Reading the interface of a minibinder against a bacterial RNase H domain

The target is a bacterial RNase H type-1 domain-containing protein: MKSLGSENRLVIYIDGASRGNPGKAGAGIWVANGDGKKISEVSRFLGHKTNNQAEYWALLLGLREAKRLGGRTLQIFTDSELVERQIKGVYRVRDLNLKDLHKAVLQNLKTFVSFEIQAIPREENKEADRLANQAIQRKIANEEGRELKKLR

The starting design is a 72-residue minibinder: SSEIEERLKDNAEFIRDLLAMIYNILRDYKKSKSDDSESAEHASNSVKQFLEVIVEMLKEEAEAEKEEEKEQ

Here is the predicted structure of the unmutated complex.
């Protein structure tokens, strides 16, 4: 075994998107290894969620993907300052609809050797944003296809 | 194909993880010993949001299965 550092470290970009608050929601996760090479993408429809629920779901799904990929140390990027501050313990989670998501994320984070989470500008999170919106767009397209079949 | 099998295995593992989170919500509700309807409504709403993700994943899998059958 010649190199272990970059294979065990993952850089993860997450984004939750919602068309309304609540509305059709999607999660986008973009993962690179320690060398900066992309190794995974996830795009998943979440049903109807608020913006903040979608952001938390994206984080939860991102942690699950990191585990599947064998990640041990994580750098997590989000464009949600609220999520970052709540995970860091700077903000209290007062929203009852976020409390169980927050607990689930914290429980999953404990299974890694270490992690860092950082809020970044939206323009630096384009790939995760694209993936989150693609999930919503796929769902809309599938619904339109079913409606056309019914009209036949 | 091995891609279809891997997707199905991943989805099954994800559903198990989500069901475990639902179990924890219900366990925490039971432990709270709160008698009020607000605690029950909160637990119900929280369970619903997790169940909705499971339901949407199952719908996507059913649609993918139909498309794969047409390609045979």
């Amino acid at each position: 075994m010649k190199s272990l550092g970059s294979e065990n470290r993952l850089v993860i970009y997450i984004d939750g998107a919602s068309r309304g608050n609540p509305g059709k929601a999607g999660a986008g996760i973009w993962v690179a290894n320690g060398d900066g090479k992309k190794i995974s993408e996830v795009s998943r429809f979440l049903g109807h969620k608020t913006n903040n629920q979608a952001e938390y779901w994206a984080l939860l799904l991102g942690l699950r993907e990191a585990k599947r990929l064998g990640g041990r140390t994580l750098q997590i990027f989000t464009d949600s300052e609220l999520v970052e501050r709540q995970i860091k313990g700077v903000y209290r989670v007062r929203d009852l609809n976020l409390k169980d998501l927050h607990k689930a994320v914290l429980q999953n984070l404990k299974t890694f050797v270490s992690f860092e989470i950082q809020a970044i500008p939206r323009e630096e999170n384009k790939e995760a944003d694209r993936l989150a919106n693609q999930a919503i767009q796929r769902k809309i397209a599938n619904e339109e296809g079913r409606e056309l079949k019914k009209l036949r | 194909s091995s891609e279809i099998e891997e997707r199905l295995k991943d989805n099954a593992e994800f559903i198990r993880d989500l069901l475990a989170m639902i179990y924890n919500i219900l366990r925490d509700y039971k432990k709270s010993k709160s008698d009020d309807s607000e605690s029950a409504e909160h637990a119900s709403n929280s369970v619903k949001q997790f169940l909705e993700v499971i339901v949407e994943m199952l719908k996507e899998e059913a649609e993918a299965e139909k498309e794969e059958e047409k390609e045979q």

The site spans a target strand, Ser43 to Lys49, and the neighboring helices. Binder Leu18 and Met21 on helix 1, and Phe50 and Val53 on helix 2, cover a hydrophobic patch made by target Leu46, Trp57, Leu60 and Leu101. Around it lie the target's acidic Asp100 and basic residues such as Lys49, Arg64 and Lys139.

All structures and outcomes here are computed, with a prediction rather than an assay deciding each comparison. Each variant is built on the baseline, the best design so far, and its mutations are kept only if it improves on that design.

Variant E52R+E56T gives a large loss in predicted affinity. In the baseline, both helix 2 glutamates lie along the target strand, Glu52 pairing with target Lys49 and Glu56 with target Lys139. The variant cannot be placed reliably, so its contacts are unknown, but removing two acids and adding a positive charge probably suits this basic surface poorly.

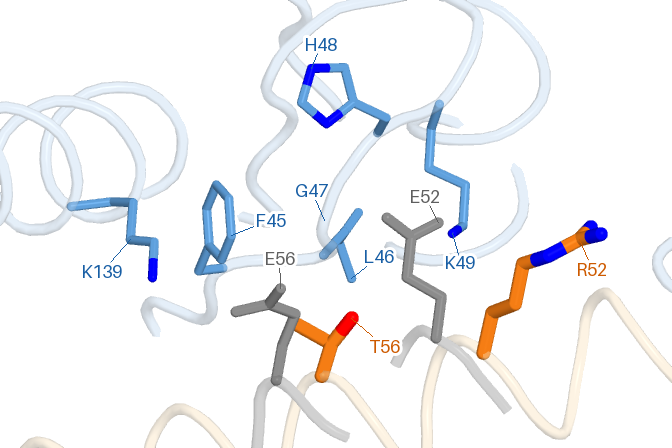
E52R and E56T beside target Phe45, Gly47, Lys49 and Lys139, with old side chains gray, new ones orange and target residues blue. The close-ups each come from a single predicted structure, whose polar contacts are dashed; a bond that most other predictions lack is treated as absent in the text.

Carrying H42R+Q49D, the binder is predicted to match the baseline in binding. On helix 2, Arg42 trades hydrogen bonds to target Leu96 and Asp100 for a salt bridge with Asp100, but sits near the positive target Lys99. Binder Asp49 gains a salt bridge to target Lys49 while losing target Asn97 and Leu101. These exchanges may cancel.

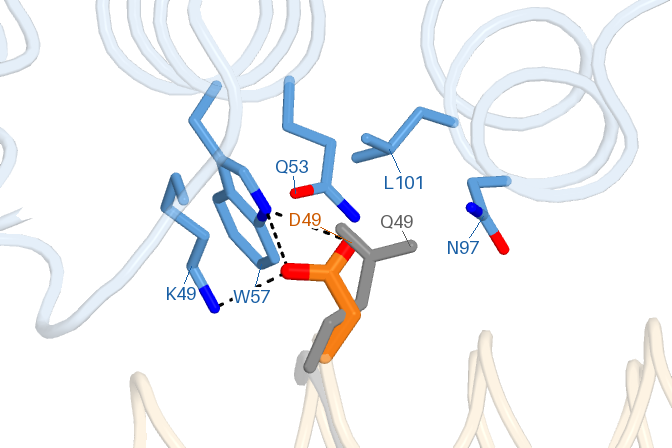
Q49D among target Lys49, Trp57, Asn97 and Leu101.

E13D+N24Y versus the baseline is a tie in predicted binding. Both positions are on helix 1, at the interface's edge. Residue 13 only grazes target Arg64 in either form, and Tyr24 finds no lasting partner where Asn24 brushed target Gln107.

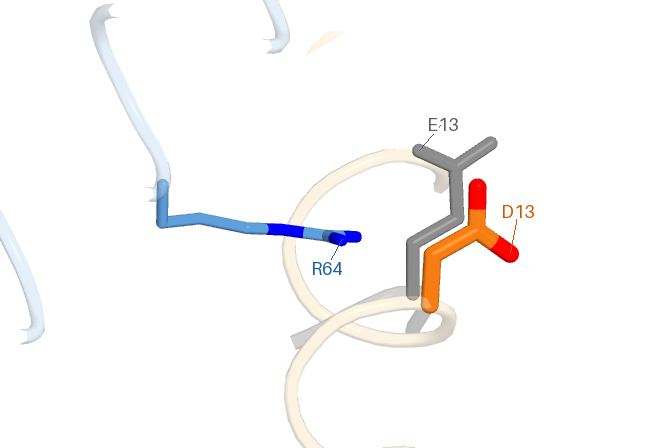
E13D near target Arg64.

Variant S46N+E56W lowers predicted affinity. Binder Asn46 keeps the serine's hydrogen bond to target Asp100. Trp56 rests against target Phe45 and Lys139 but cannot form the glutamate's salt bridge, which suggests that bulk is a poor substitute for charge here.

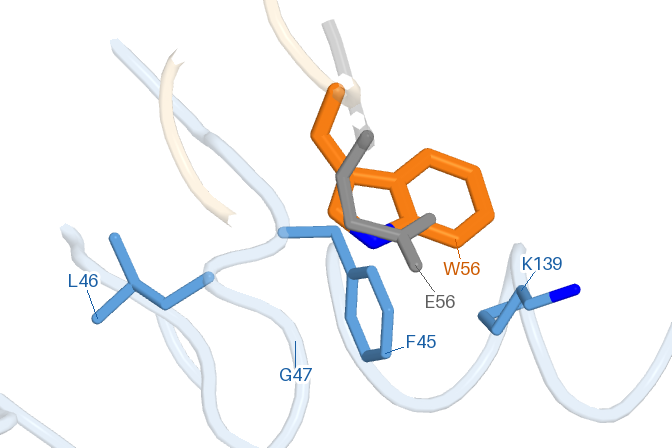
E56W beside target Phe45, Gly47 and Lys139.

With F14M+Q49R, the modelled interaction is about as strong as the baseline's. Met14 touches target Arg44, Leu61 and Arg64 just as phenylalanine does. Arg49 loses the hydrogen bond to target Trp57 but still bonds to target Asn97. Binder Glu60 gains salt bridges to target Arg44 and Arg138, perhaps compensating.

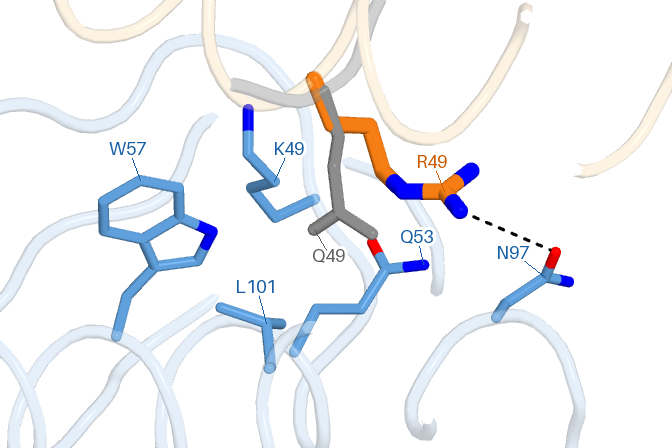
Q49R among target Lys49, Trp57 and Asn97.

Between I25M+K59A and the baseline, predicted binding is even. Met25 lies against target Asp100 as isoleucine does. Ala59 removes a positive charge near target Lys139, but that relief brings the pair no evident benefit.

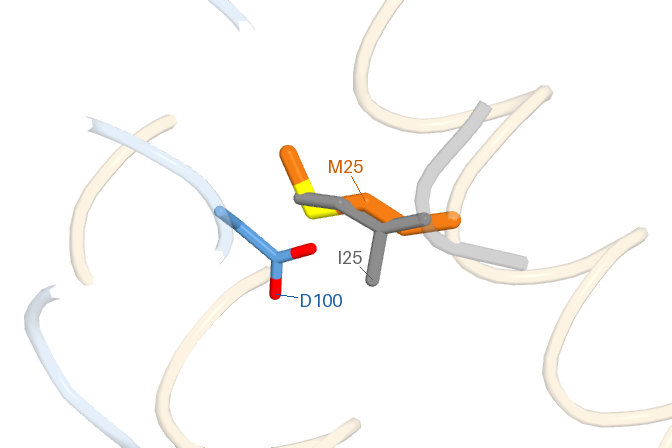
I25M next to target Asp100.

Variant E52T+V53E sharply reduces predicted affinity. Thr52 gives up the glutamate's contacts with target Gly47, His48 and Lys49. Glu53 reaches target Arg44 for a salt bridge, but leaves target Leu46 and puts a charge against target Trp57. Both the lost strand contacts and the cost of burying an acid could contribute.

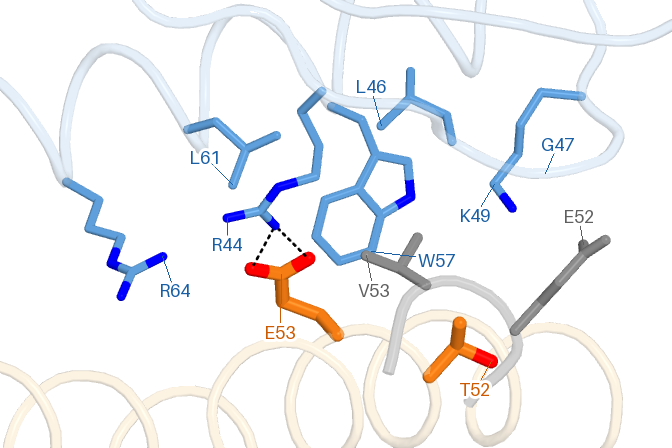
V53E and E52T with target Arg44, Leu46, Lys49 and Trp57.

Carrying D28S+E63D, the binder is expected to bind about as well as the baseline. Ser28 loses a salt bridge to target Lys103 but also removes a negative charge near target Asp100, possibly an even trade. The shorter Asp63 still pairs with target Arg146.

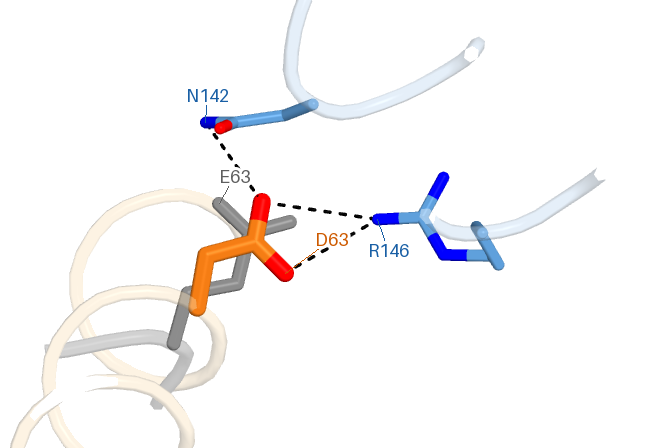
E63D near target Asn142 and Arg146.

For S46N+E52N against the baseline, predicted binding favors the baseline. Asn46 adds a hydrogen bond to the backbone of target Leu96. Asn52 hydrogen bonds to target His48 and Lys49, but loses the salt bridge and the packing against target Gly47. Lost charge is a plausible cause, although S46N has now appeared in two losses and cannot be cleared.

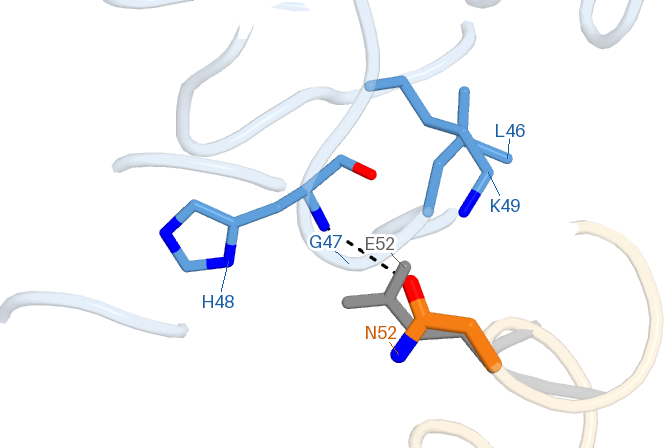
E52N along target Leu46, Gly47, His48 and Lys49.

Variant F14L+Q49D brings a gain in predicted affinity and becomes the baseline. On helix 1, the smaller Leu14 stays against target Leu61 and Arg64 while releasing target Arg44. Asp49 again pairs with target Lys49, and both packs against and hydrogen bonds to target Trp57. Binder Phe50 now reaches target Leu60, and binder Glu60 pairs with target Arg138. An acid seems well matched to the neighboring lysine, yet Q49D only tied alongside H42R, so the credit belongs to the pair.

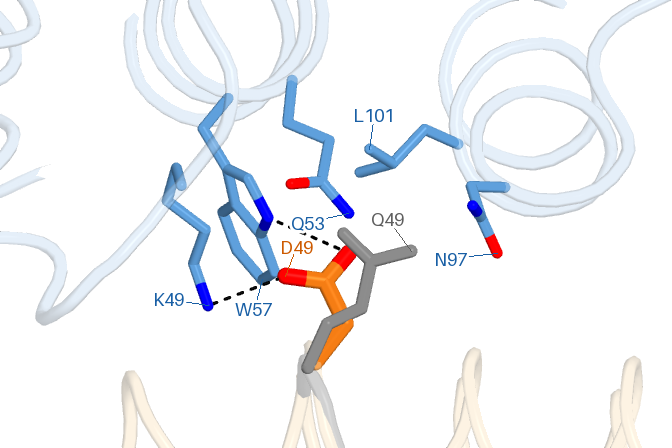
Q49D with target Lys49, Gln53, Trp57 and Asn97.

With E52F+E56G, the modelled interaction is far weaker than that of the new baseline. Neither new residue holds a contact with the target, so the salt bridges to target Lys49 and Lys139 disappear along with the strand packing. Glycine may also destabilize helix 2.

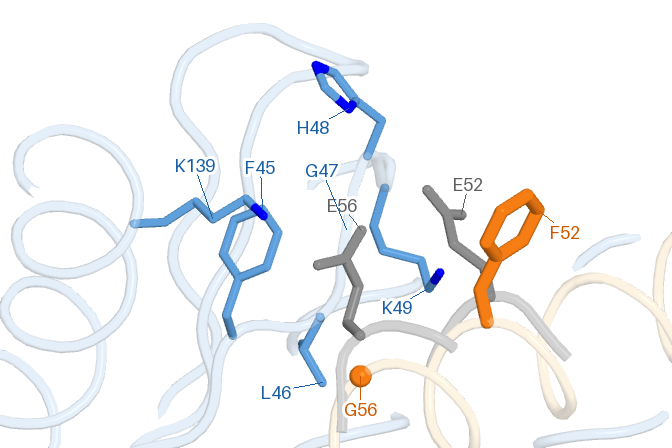
E52F and E56G beside target Phe45, Gly47, Lys49 and Lys139.

L18S+E63I versus the baseline leaves the predicted advantage with the baseline. Leu18 packs against target Trp57, which the small, polar serine scarcely reaches. Ile63 forfeits the salt bridge to target Arg146 and only brushes target Asn142. Either loss could account for the result.

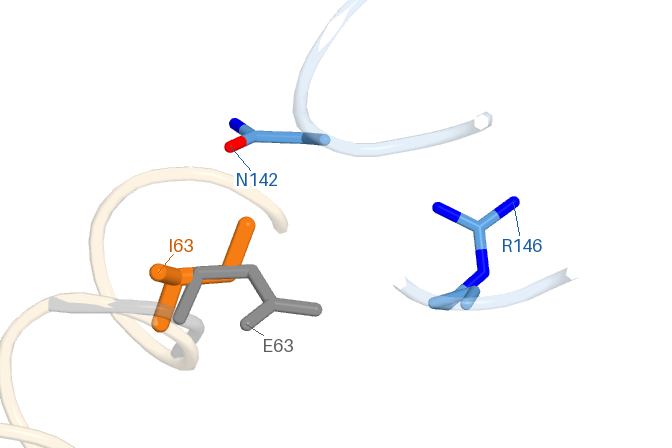
E63I near target Asn142 and Arg146.

Variant D49R+F50Y causes a large drop in predicted affinity. Arg49 bonds to target Asn97 but loses the salt bridge to target Lys49 and the hydrogen bond to target Trp57. Tyr50 keeps target Trp57 and Leu101 but leaves target Leu60. Arginine was tolerated in place of glutamine earlier, so the damage may come from surrendering aspartate's contacts, bringing a hydroxyl into the hydrophobic patch, or both.

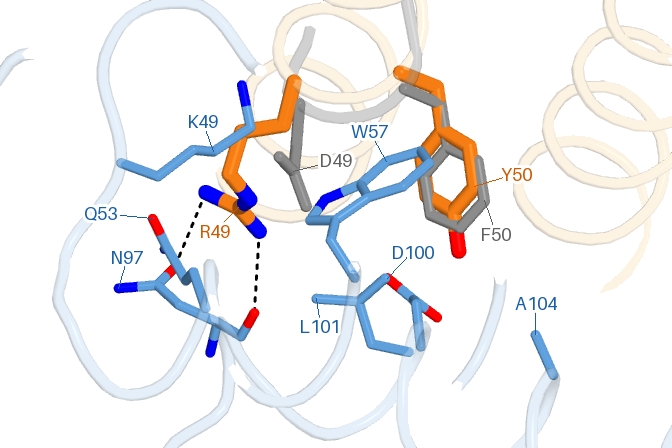
D49R and F50Y among target Lys49, Trp57, Asn97 and Leu101.

Carrying D28E+F50R, the binder is predicted to bind far more weakly than the baseline. No trustworthy arrangement of the complex emerges. Glu28 preserves the charge that paired with target Lys103, so the likelier cause is Arg50, which replaces an aromatic ring nestled among target Trp57, Leu60 and Leu101 with a charged group.

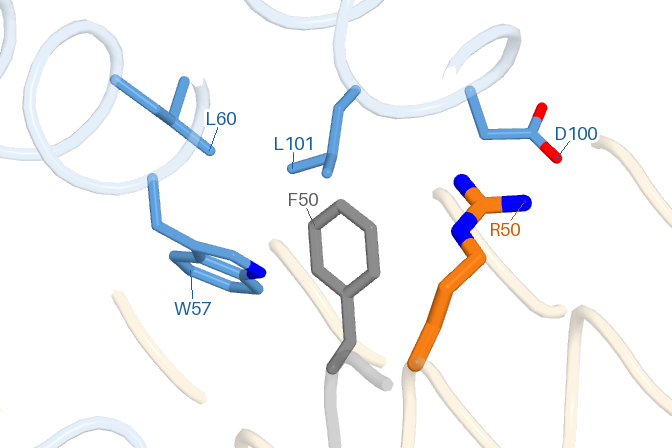
F50R, laid onto the earlier design's pose, with target Trp57, Leu60, Asp100 and Leu101.

D17E+K70E ties with the baseline in predicted binding. Glu17 retains the salt bridge to target Arg64, and Glu70 turns a repulsion from target Lys149 into an attraction. That new pair lies near the binder's end, where exposure to water may make it worth little.

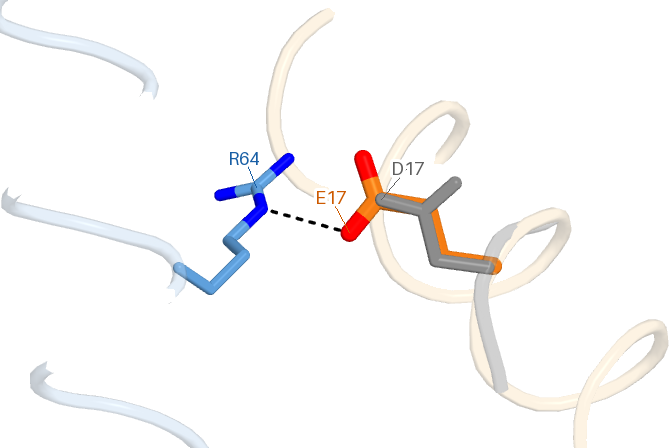
D17E next to target Arg64.

Variant E13Q+L14I leaves predicted affinity about level. Gln13 loses a marginal contact with target Arg64. Ile14 only skims target Arg44 and Leu61, where leucine packed against target Leu61 and Arg64. The contacts do not explain why this looser fit is tolerated.

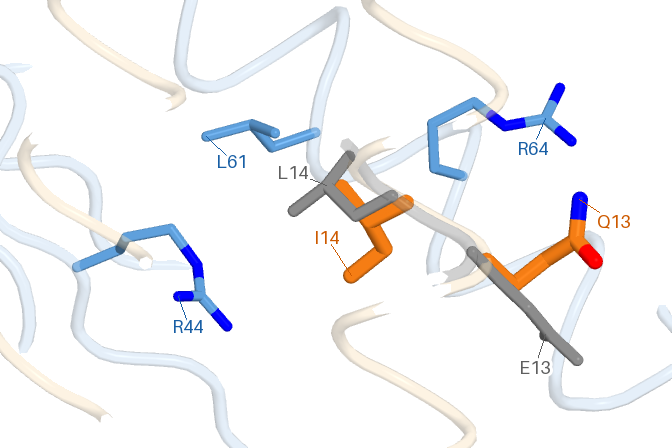
L14I and E13Q near target Arg44, Leu61 and Arg64.

With L14G+V53F, the computed interaction is much weaker than the baseline's. Gly14 loses leucine's packing and may loosen helix 1. Phe53 adds target Arg44 and Leu61 to valine's partners, but binder Phe50 loses target Leu60 and binder Glu52 loses target Gly47. The larger ring may be wedging its neighbors away.

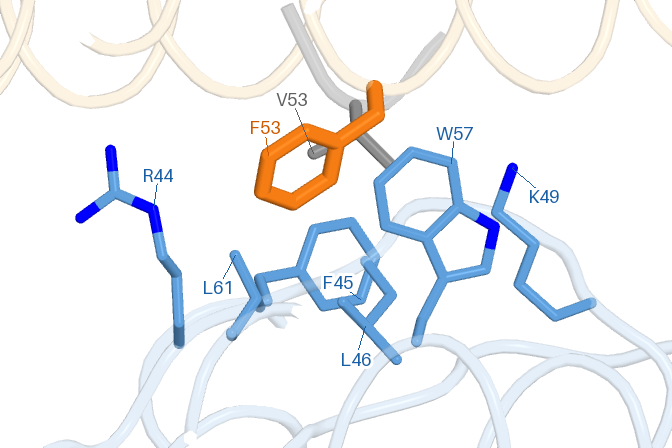
V53F among target Arg44, Leu46, Trp57 and Leu61.

Set against E6W+E52K, the baseline has the advantage in predicted binding. Binder position 6 has little contact before or after. Lys52 still lies on target Gly47, but loses the hydrogen bond to the backbone of target His48 and the salt bridge to target Lys49, making the charge reversal the likelier cause.

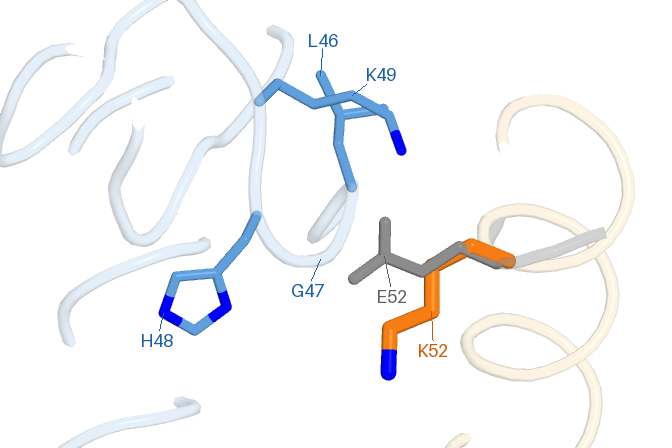
E52K along target Leu46, Gly47, His48 and Lys49.

Variant H42R+K59Y raises predicted affinity, and both mutations are kept. Arg42 exchanges histidine's contacts with target Leu96 for packing against target Lys99 and a salt bridge with target Asp100. Tyr59 hardly touches target Lys139 but removes the like charge beside it, while binder Glu60 settles onto target Arg44 and Phe45, hydrogen bonding to the latter's backbone. H42R and the removal of Lys59 each appeared in an earlier tie, so the gain may depend on their combination, on tyrosine itself or on the changed baseline.

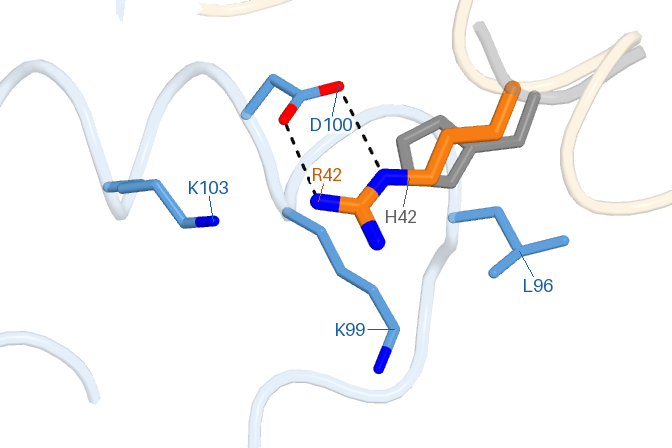
H42R beside target Leu96, Lys99, Asp100 and Lys103.

The best design overall is F14L+H42R+Q49D+K59Y, which has a confidently modelled interface and is predicted to bind better than the start: SSEIEERLKDNAELIRDLLAMIYNILRDYKKSKSDDSESAERASNSVKDFLEVIVEMLYEEAEAEKEEEKEQ

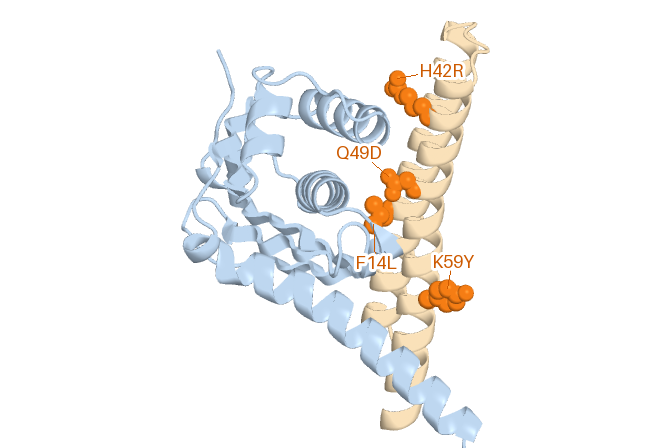
The whole final complex, with the target pale blue, the binder pale orange and side chains that differ from the start as orange spheres.

The predictions favor a binder with a closely fitted hydrophobic center: Leu18, Phe50 and Val53 around target Trp57. Variants that put polarity, charge or extra bulk at these positions all fare worse, though each carries a second mutation. Binder position 14 is more forgiving, accepting several hydrophobic side chains, with leucine in the best design.

Around that center, the predictions favor acids facing the target's basic residues. Binder Glu52 and Glu56 have the strongest support, since every variant replacing either loses ground. In the best design, binder Asp49 shares target Lys49 with Glu52, acids at 17 and 63 meet target Arg64 and Arg146, and Arg42 meets target Asp100, with an uncharged tyrosine at 59. Peripheral binder positions such as 13, 24 and 70 appear free to vary. The changes to avoid are neutral or positive residues at 52 and 56, disruption of the hydrophobic center and, probably, glycine within either helix.